# Mutating an antibody Fv against YcfA-like protein

The target is YcfA-like protein from Bacillota, possibly a single domain of it: MLLGKWDKLIRDILSENKNLRFDDLSKALIKMGYKEYQPKSGGSHYTYRKEKCMPITLPKQQPMNKAYIELVSNAVKQYLETEG

The starting Fv, numbered sequentially along its heavy (H:) and light (L:) chains: VH: DVQLQESGPSLVKPSQTLSLTCSVTGDSVERGLWSWIRKFPGNRLEYMGYVYYQGNTNYNPSLKSRISITRDTSKNQYYLDLNSVTTEDTATYYCANGGFEYWGQGTLVTVSA VL: DIVLTQSPATLSVTPGNSVSLSCRASQSVYLVLHWYQQKSHESPRLLIKYRDIRNSGIPSRFSGSGSGTDFTLSINSVETEDFGMYFCQQGKRNRQTFGGGTKLEIK

Structure prediction before any mutation:
Amino acid sequence: MLLGKWDKLIRDILSENKNLRFDDLSKALIKMGYKEYQPKSGGSHYTYRKEKCMPITLPKQQPMNKAYIELVSNAVKQYLETEG
Amino acid sequence: DVQLQESGPSLVKPSQTLSLTCSVTGDSVERGLWSWIRKFPGNRLEYMGYVYYQGNTNYNPSLKSRISITRDTSKNQYYLDLNSVTTEDTATYYCANGGFEYWGQGTLVTVSA
Amino acid sequence: DIVLTQSPATLSVTPGNSVSLSCRASQSVYLVLHWYQQKSHESPRLLIKYRDIRNSGIPSRFSGSGSGTDFTLSINSVETEDFGMYFCQQGKRNRQTFGGGTKLEIK
Repeated sequence: MLLGKWDKLIRDILSENKNLRFDDLSKALIKMGYKEYQPKSGGSHYTYRKEKCMPITLPKQQPMNKAYIELVSNAVKQYLETEG
Repeated sequence: DVQLQESGPSLVKPSQTLSLTCSVTGDSVERGLWSWIRKFPGNRLEYMGYVYYQGNTNYNPSLKSRISITRDTSKNQYYLDLNSVTTEDTATYYCANGGFEYWGQGTLVTVSA
Repeated sequence: DIVLTQSPATLSVTPGNSVSLSCRASQSVYLVLHWYQQKSHESPRLLIKYRDIRNSGIPSRFSGSGSGTDFTLSINSVETEDFGMYFCQQGKRNRQTFGGGTKLEIK
């Protein structure tokens, strides 16, 4: 991911832009060091895990529900403040 | 809405441990970052540290040898312990969430013999 | 430590005029720079987070700008309730620091 694209993504997530998509949120979590786990058979939710961070579960959906955008926004805030 | 409230002694003697409680409502201390900040006479603000997921902490290096921040998730509270205080630790102490969007009212702690 | 130098120390303004407050960092803080207002006997109030994102409920007359080491809080058409202290704060890991403040007062 190019630095300019990362900067824009961080800002979009921190402002909780309602047009954010699953792929945007997933890329941000992975860039911040979360490991992605596939849904169990028949499930629709991806799980993201990182040491010292609360796990985050995201559905692959569009439009993305505001609650999930808020979860990832909090993860970005923690990432910028902690750098694990 | 999230509310934070500091409580504890207003007067502490030099060499003792300053201990404060932050009571949180409207959110869980199990999630996010929970901070302590202090304001000295003369309007200087100093970040002290925070506690976060699973009790992990981050401390201002200038305080690292004297500070402990802990939490009690069953009471939804988190705590500041500052050891070996001197008169230079006299300040208004605030608790705040990790984004500093919500602050307590502040509690003045005077360190005096 | 990253030192944040705020200027001017005091800024006198007639309501209705616009002002800019400066915060300079001794080294780059990326975009992790926040602005707070504090009035007498009140807790700090977050105005601008992460350089230029207004906090919820903050009037649009407040805006932030800057890059890396030089940051500006702008207040368009200052209102009487805007007078008070303004602090910048950088939030890099383990090195969070505050500026010394700018007092905004009525001219």

Every structure and binding effect described here is computed, not measured.

## Step 1: L:Y30K + L:D52N

L:Y30 in CDR-L1 hydrogen-bonds to the target's D7 (target residues carry no prefix), and L:D52 in CDR-L2 forms a salt bridge with R11. Does this variant hold the target more tightly? Seemingly not; its predicted grip loosens.

The lysine finds no lasting partner, and the asparagine only grazes R11. Losing the charge pair is a plausible cause, though the mutations are not separated.

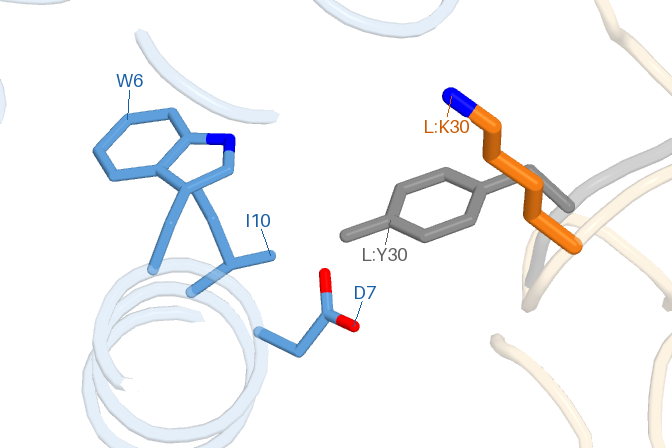
L:Y30K near W6, D7 and I10, with the old side chain gray, the new one orange and the target blue. Only one of the repeated predictions is pictured each time, with dashes for its possible hydrogen bonds; the discussion ignores those that don't recur across predictions.

## Step 2: H:Y53I + L:L31E + L:G91V

H:Y53 in CDR-H2 lies along the K52–P55 loop. L:L31 brushes I10, R11, L14 and L80, and L:G91 in CDR-L3 brushes L80 and E81. What do these mutations do to affinity? They are predicted to lower it.

The isoleucine misses P55, the valine meets E81, and L:Y30 loses its bond to D7. The new glutamate sits near D7, so charge repulsion may contribute.

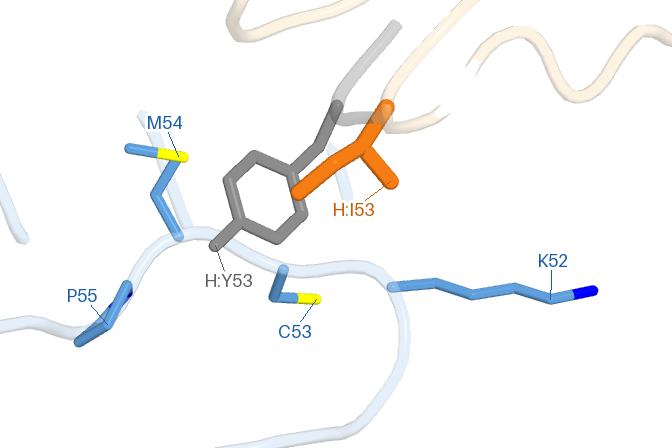
H:Y53I beside K52, C53, M54 and P55.

## Step 3: H:L33I + L:L31I + L:G91Y

H:L33 in CDR-H1 rests against Q78, while L:L31 and L:G91 make only glancing contacts. Is binding diminished in this variant? Yes, in the model it is.

H:I33 reaches both Q78 and E81, L:I31 skims I10, and L:Y91 hydrogen-bonds to E81. These contacts do not explain the decline.

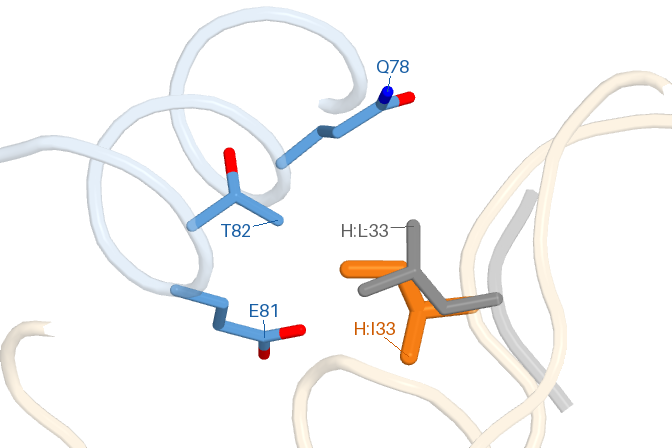
H:L33I with Q78, E81 and T82.

## Step 4: H:L33Y + H:Y53N + L:G91Y

H:L33 and H:Y53 cover Q78 and the K52–P55 loop, and L:G91 sits beside E81. Are these mutations a help, a hindrance or neither? A hindrance to predicted binding.

L:Y91 again bonds to E81, but both new heavy-chain residues lose touch with the target. H:R31 also leaves M54, and the H:E101–K77 salt bridge breaks. The heavy chain's weakened hold probably outweighs the light chain's new bonds.

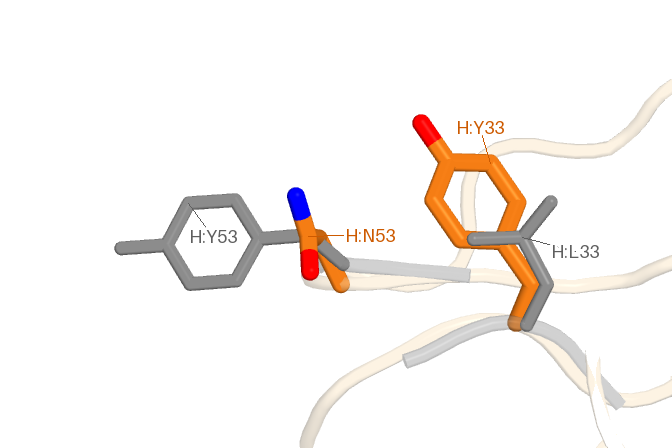
H:Y53N and H:L33Y, with the old binder laid onto the new pose and no target residue close enough to draw.

## Step 5: H:G98Q + L:L31I + L:R93K

H:G98 in CDR-H3 has no stable contact, and L:L31 has only light ones. L:R93 in CDR-L3 lies against T82 and bonds to the backbone of E83. Should you prioritize this variant? Yes; predicted binding rises, and it becomes the parent sequence.

H:Q98 hydrogen-bonds to the backbone of N74, L:K93 pairs backbone to backbone with E81, and L:I31 stays peripheral. Glutamine offers polar reach that glycine lacks, which may help offset the loss of the H:E101–K77 salt bridge.

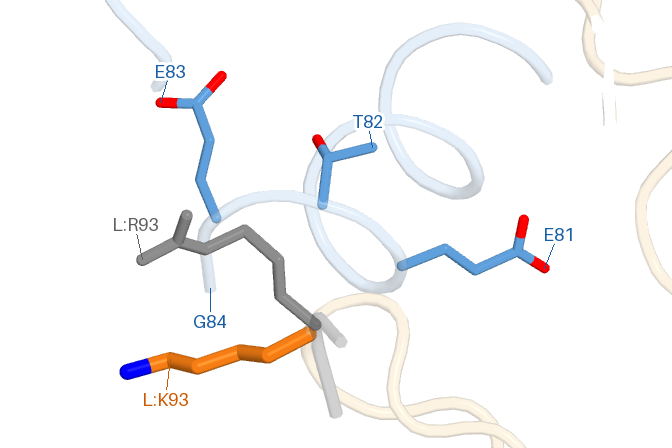
L:R93K alongside E81, T82, E83 and G84.

## Step 6: H:Y53L + L:R51I

H:Y53 spans K52–P55, and L:R51 in CDR-L2 sits near the similarly positive R11. Does this variant hold on more tightly? Seemingly not; its modelled grip stays similar, so the parent sequence stands.

The leucine keeps K52–M54 but misses P55, and the isoleucine makes no lasting contact. Either both changes matter little, or relieved repulsion balances lost packing.

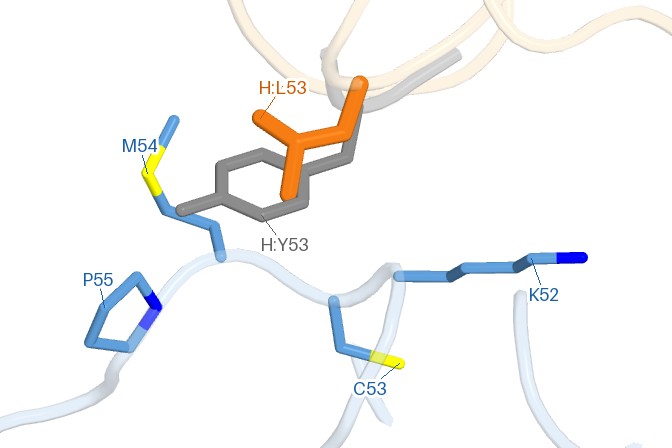
H:Y53L against K52, C53, M54 and P55.

## Step 7: L:Y30K + L:D52W + L:G91K + L:N94T

L:Y30 touches D7 and L80, L:D52 pairs with R11, L:G91 skims E81, and L:N94 bonds to E81 through its backbone. What happens to affinity? The prediction is that it falls.

L:K91 gains a salt bridge to E81, and L:W52 lies against L3 and R11, but L:K30 and L:T94 largely disengage. As in step 1, the decline accompanies replacing both L:Y30 and L:D52, suggesting that at least one is valuable.

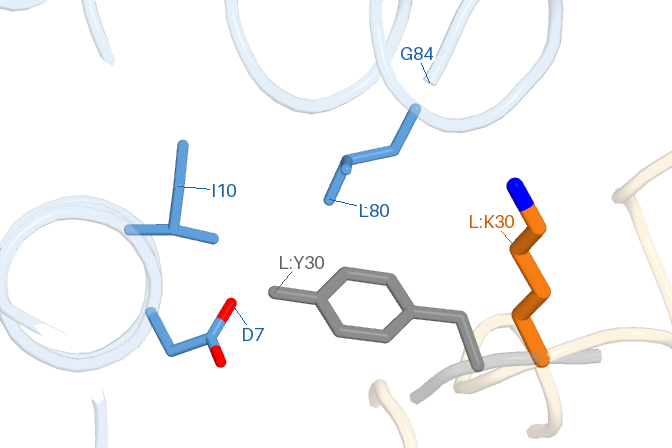
L:Y30K with D7, I10, L80 and G84.

## Step 8: H:Y52E + L:Y50H + L:I53L

H:Y52 grazes K52 and Q78. In CDR-L2, L:Y50 nestles against L14, K77 and L80, and L:I53 touches L14. Is binding diminished here? Yes, according to the prediction.

H:E52 finds no partner, while L:L53 extends to R11 and S15. The smaller, more polar L:H50 loses L80 and may cover this hydrophobic patch less well.

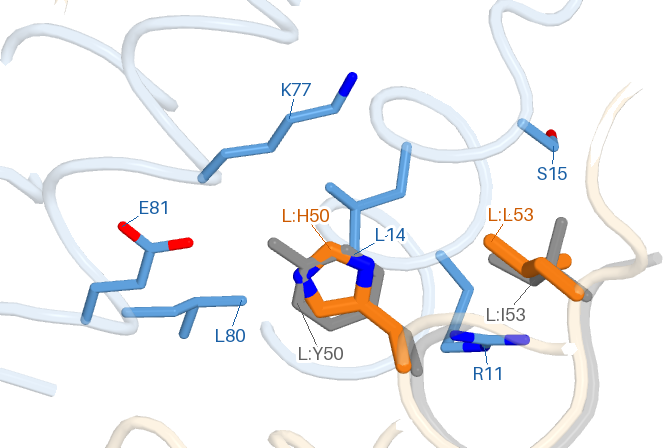
L:Y50H and L:I53L among R11, L14, S15, K77, L80 and E81.

## Step 9: H:Y52F + L:Y50L + L:K93I

H:Y52 makes little contact, L:Y50 covers L14, K77 and L80, and L:K93 engages E81 and E83. What is the verdict on these mutations? A severe hindrance to predicted binding.

The variant cannot be placed reliably on the target, so its contacts offer no explanation. Replacing L:Y50 is one suspect, given step 8.

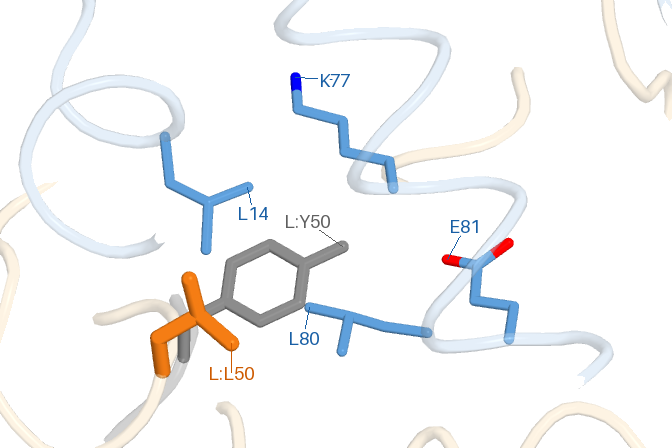
L:Y50L laid onto the earlier design's pose, near L14, K77, L80 and E81.

## Step 10: H:N56Y + L:Y30W + L:R51I + L:K92Y

H:N56 in CDR-H2 touches K52, L:Y30 bonds to D7, L:R51 neighbors R11, and L:K92 skims L80, E81 and G84. Does this variant deserve priority? Not particularly; predicted binding is about unchanged, and the parent sequence stays.

H:Y56 keeps K52, and L:Y92 hydrogen-bonds to the backbone of G84. L:W30 keeps L80 but gives up D7, and L:I51 is disengaged. Gains and losses may cancel.

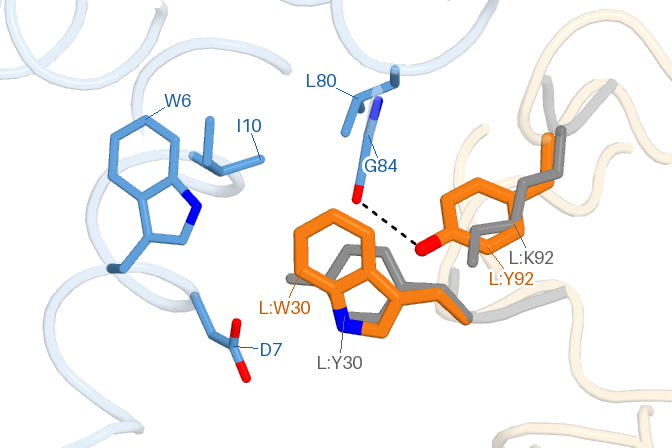
L:Y30W and L:K92Y with W6, D7, I10, L80 and G84.

## Step 11: L:Y30N + L:K93N

L:Y30 contacts D7 and L80, while L:K93 bonds to E81 and leans on E83. Is this variant's grip any tighter? Seemingly not; it stays similar in the model, and neither mutation is kept.

L:N30 bonds to the backbone of G84 instead, and H:Y52 gains bonds to M54 and Q78, so the D7 contact appears replaceable. L:N93 retains the E81 bond, which uses no side-chain atoms.

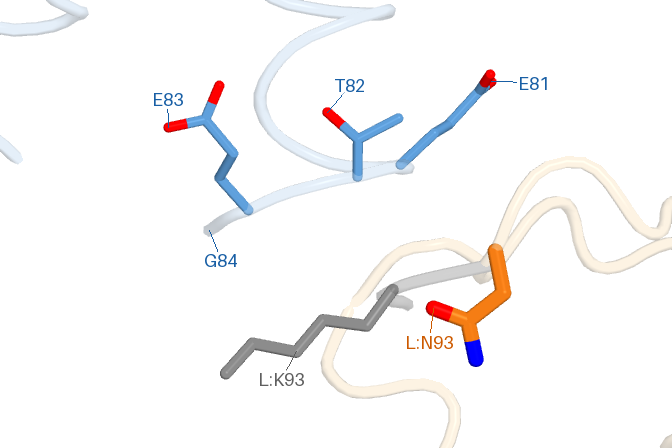
L:K93N beside E81, T82, E83 and G84.

## Step 12: H:N56Y + L:K92Y

H:N56 rests on K52, and L:K92 only brushes the target's C-terminal end. What do these two mutations alone do to affinity? They raise it in the prediction, giving a new parent sequence.

H:Y56 lies against K52, plausibly offering its ring to the lysine's hydrocarbon stem. L:Y92 touches G84 and bonds to its backbone, while L:K93 gains a backbone bond to L80. Comparison with step 10 suggests that L:Y30W, L:R51I or both masked this benefit.

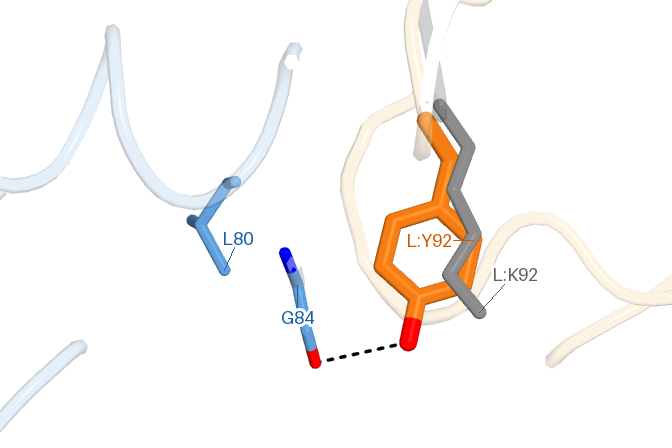
L:K92Y with L80 and G84.

## Step 13: H:Y52R + L:R51P + L:G91D

H:Y52 grazes K52 and Q78, L:R51 is near R11, and L:G91 skims L80 and E81. Is binding diminished? No, predicted binding is about the same, and the parent sequence remains.

H:R52 bonds to the backbone of K52, and the proline removes a positive charge near R11. L:D91, however, puts a negative charge beside E81, perhaps offsetting those changes.

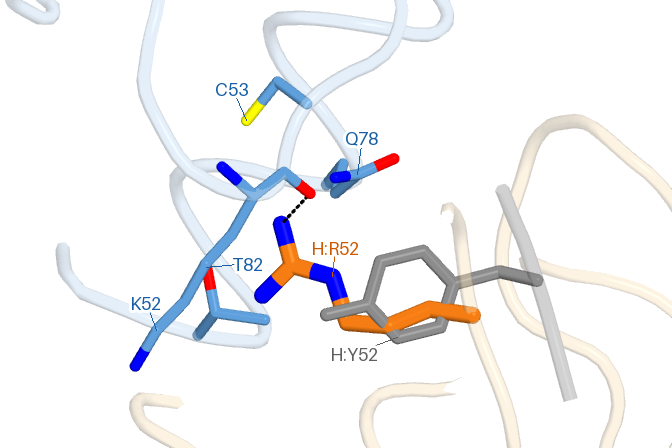
H:Y52R near K52, C53, Q78 and T82.

## Step 14: H:Q98S + L:Y30N + L:I31Q + L:K93R

H:Q98 bonds to N74, L:Y30 to D7 and L:K93 to L80, while L:I31 makes faint contacts. Do these mutations help, hinder or neither? They are predicted to hinder binding greatly.

L:R93 bonds to the backbones of E81 and E83, but the other new residues merely graze the target. Serine is probably too short to reach N74. All the positions improved together in step 5 change here, so blame cannot be assigned to one.

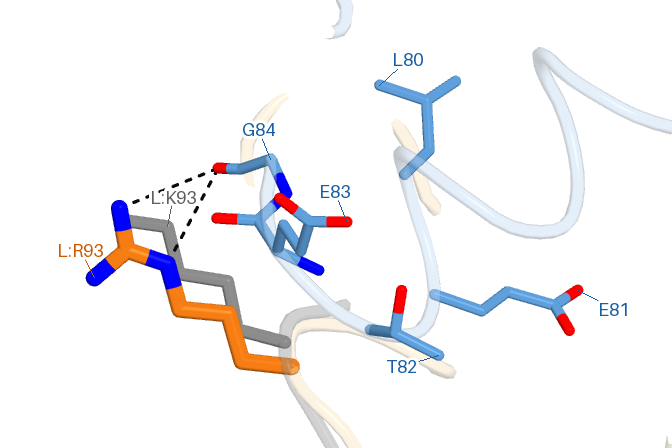
L:K93R along L80, E81, T82, E83 and G84.

## Step 15: H:R31L + L:Y50F + L:Y92M

H:R31 touches M54, L:Y50 covers L14, K77 and L80, and L:Y92 bonds to G84. Should this variant be a priority? No; predicted binding falls.

H:L31 and L:F50 preserve the old packing. Methionine has no hydroxyl to bond with G84, and neighboring L:K93 loses its hold on L80 and E83. A looser CDR-L3 is a likely cause, though the missing hydroxyl of L:F50 could also matter.

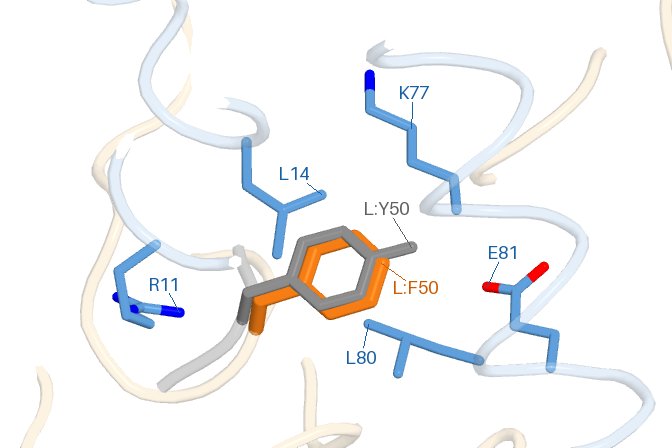
L:Y50F among R11, L14, K77, L80 and E81.

## Step 16: H:G32F + H:Y52L + H:F100L + L:V32A

H:G32 in CDR-H1 and H:F100 in CDR-H3 have no stable target contacts. H:Y52 skims K52 and Q78, and L:V32 touches L80. Does this variant hold on more tightly? Seemingly yes; its predicted grip strengthens, and it becomes the parent sequence.

H:F32 settles against M54, L71, N74 and A75, H:L52 rests on K52, and H:Q98 adds a bond to the N74 side chain. H:L100 and L:A32 stay clear of the target. Covering a largely hydrophobic patch with a ring is the likeliest benefit, although it is not tested alone.

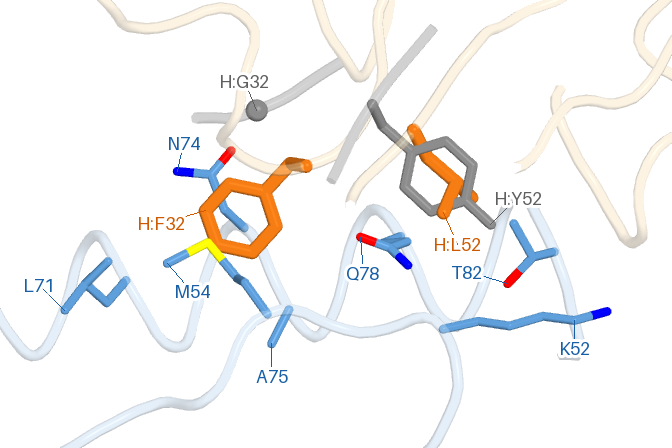
H:G32F and H:Y52L with K52, M54, L71, N74, A75, Q78 and T82.

## Step 17: H:G99R + L:G91I + L:Y92G

H:G99 and L:G91 both skim E81, while L:Y92 lies against L80 and bonds to G84. What do these mutations do to affinity? They lower it sharply in the prediction.

H:R99 forms a salt bridge with E16 and bonds to N74, but sits against the positive K77. L:I91 meets E81, and L:G92 surrenders G84. Meanwhile H:F32 loses A75, and H:Q98 loses its side-chain partner at N74. Crowding and the missing tyrosine probably outweigh the new contacts.

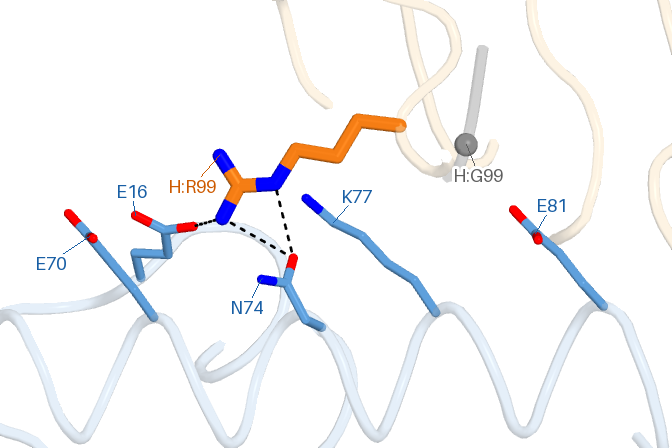
H:G99R near E16, E70, N74, K77 and E81.

## What the predictions favor

The best design comes from step 16. It carries H:G32F + H:Y52L + H:N56Y + H:G98Q + H:F100L + L:L31I + L:V32A + L:K92Y + L:R93K, has a confidently modelled interface, and is predicted to bind far better than the start.

Its sequence is: VH: DVQLQESGPSLVKPSQTLSLTCSVTGDSVERFLWSWIRKFPGNRLEYMGYVLYQGYTNYNPSLKSRISITRDTSKNQYYLDLNSVTTEDTATYYCANQGLEYWGQGTLVTVSA VL: DIVLTQSPATLSVTPGNSVSLSCRASQSVYIALHWYQQKSHESPRLLIKYRDIRNSGIPSRFSGSGSGTDFTLSINSVETEDFGMYFCQQGYKNRQTFGGGTKLEIK

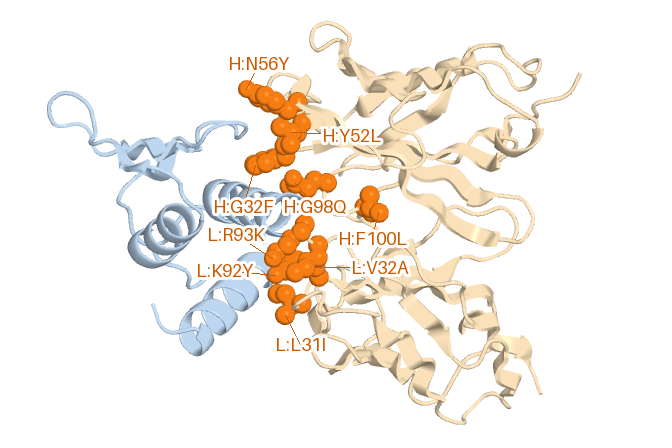
The whole final complex, with the target pale blue, the binder pale orange and the side chains that differ from the start as orange spheres.

The predictions favor aromatic cover over the target's hydrophobic surfaces: phenylalanine at H:32 for M54, L71 and A75, and tyrosine at L:50 for L14, K77 and L80. The K52–P55 loop suits rings or hydrophobic side chains at H:53 and H:56.

Polar anchors complete the interface: glutamine at H:98 for N74, aspartate at L:52 for R11, and tyrosine at L:92 for G84. L:93 and L:94 hold the target's C-terminal end largely through backbone bonds. Tyrosine at L:30 suits D7, though alternatives are sometimes tolerated.

Because the mutations come in groups, the cautions are inferences. Every variant replacing L:Y50, L:D52 or L:Y92 fares worse, and none that enlarges L:G91 improves. Avoid placing acids beside D7 or E81, and be wary of a new salt bridge that costs existing packing.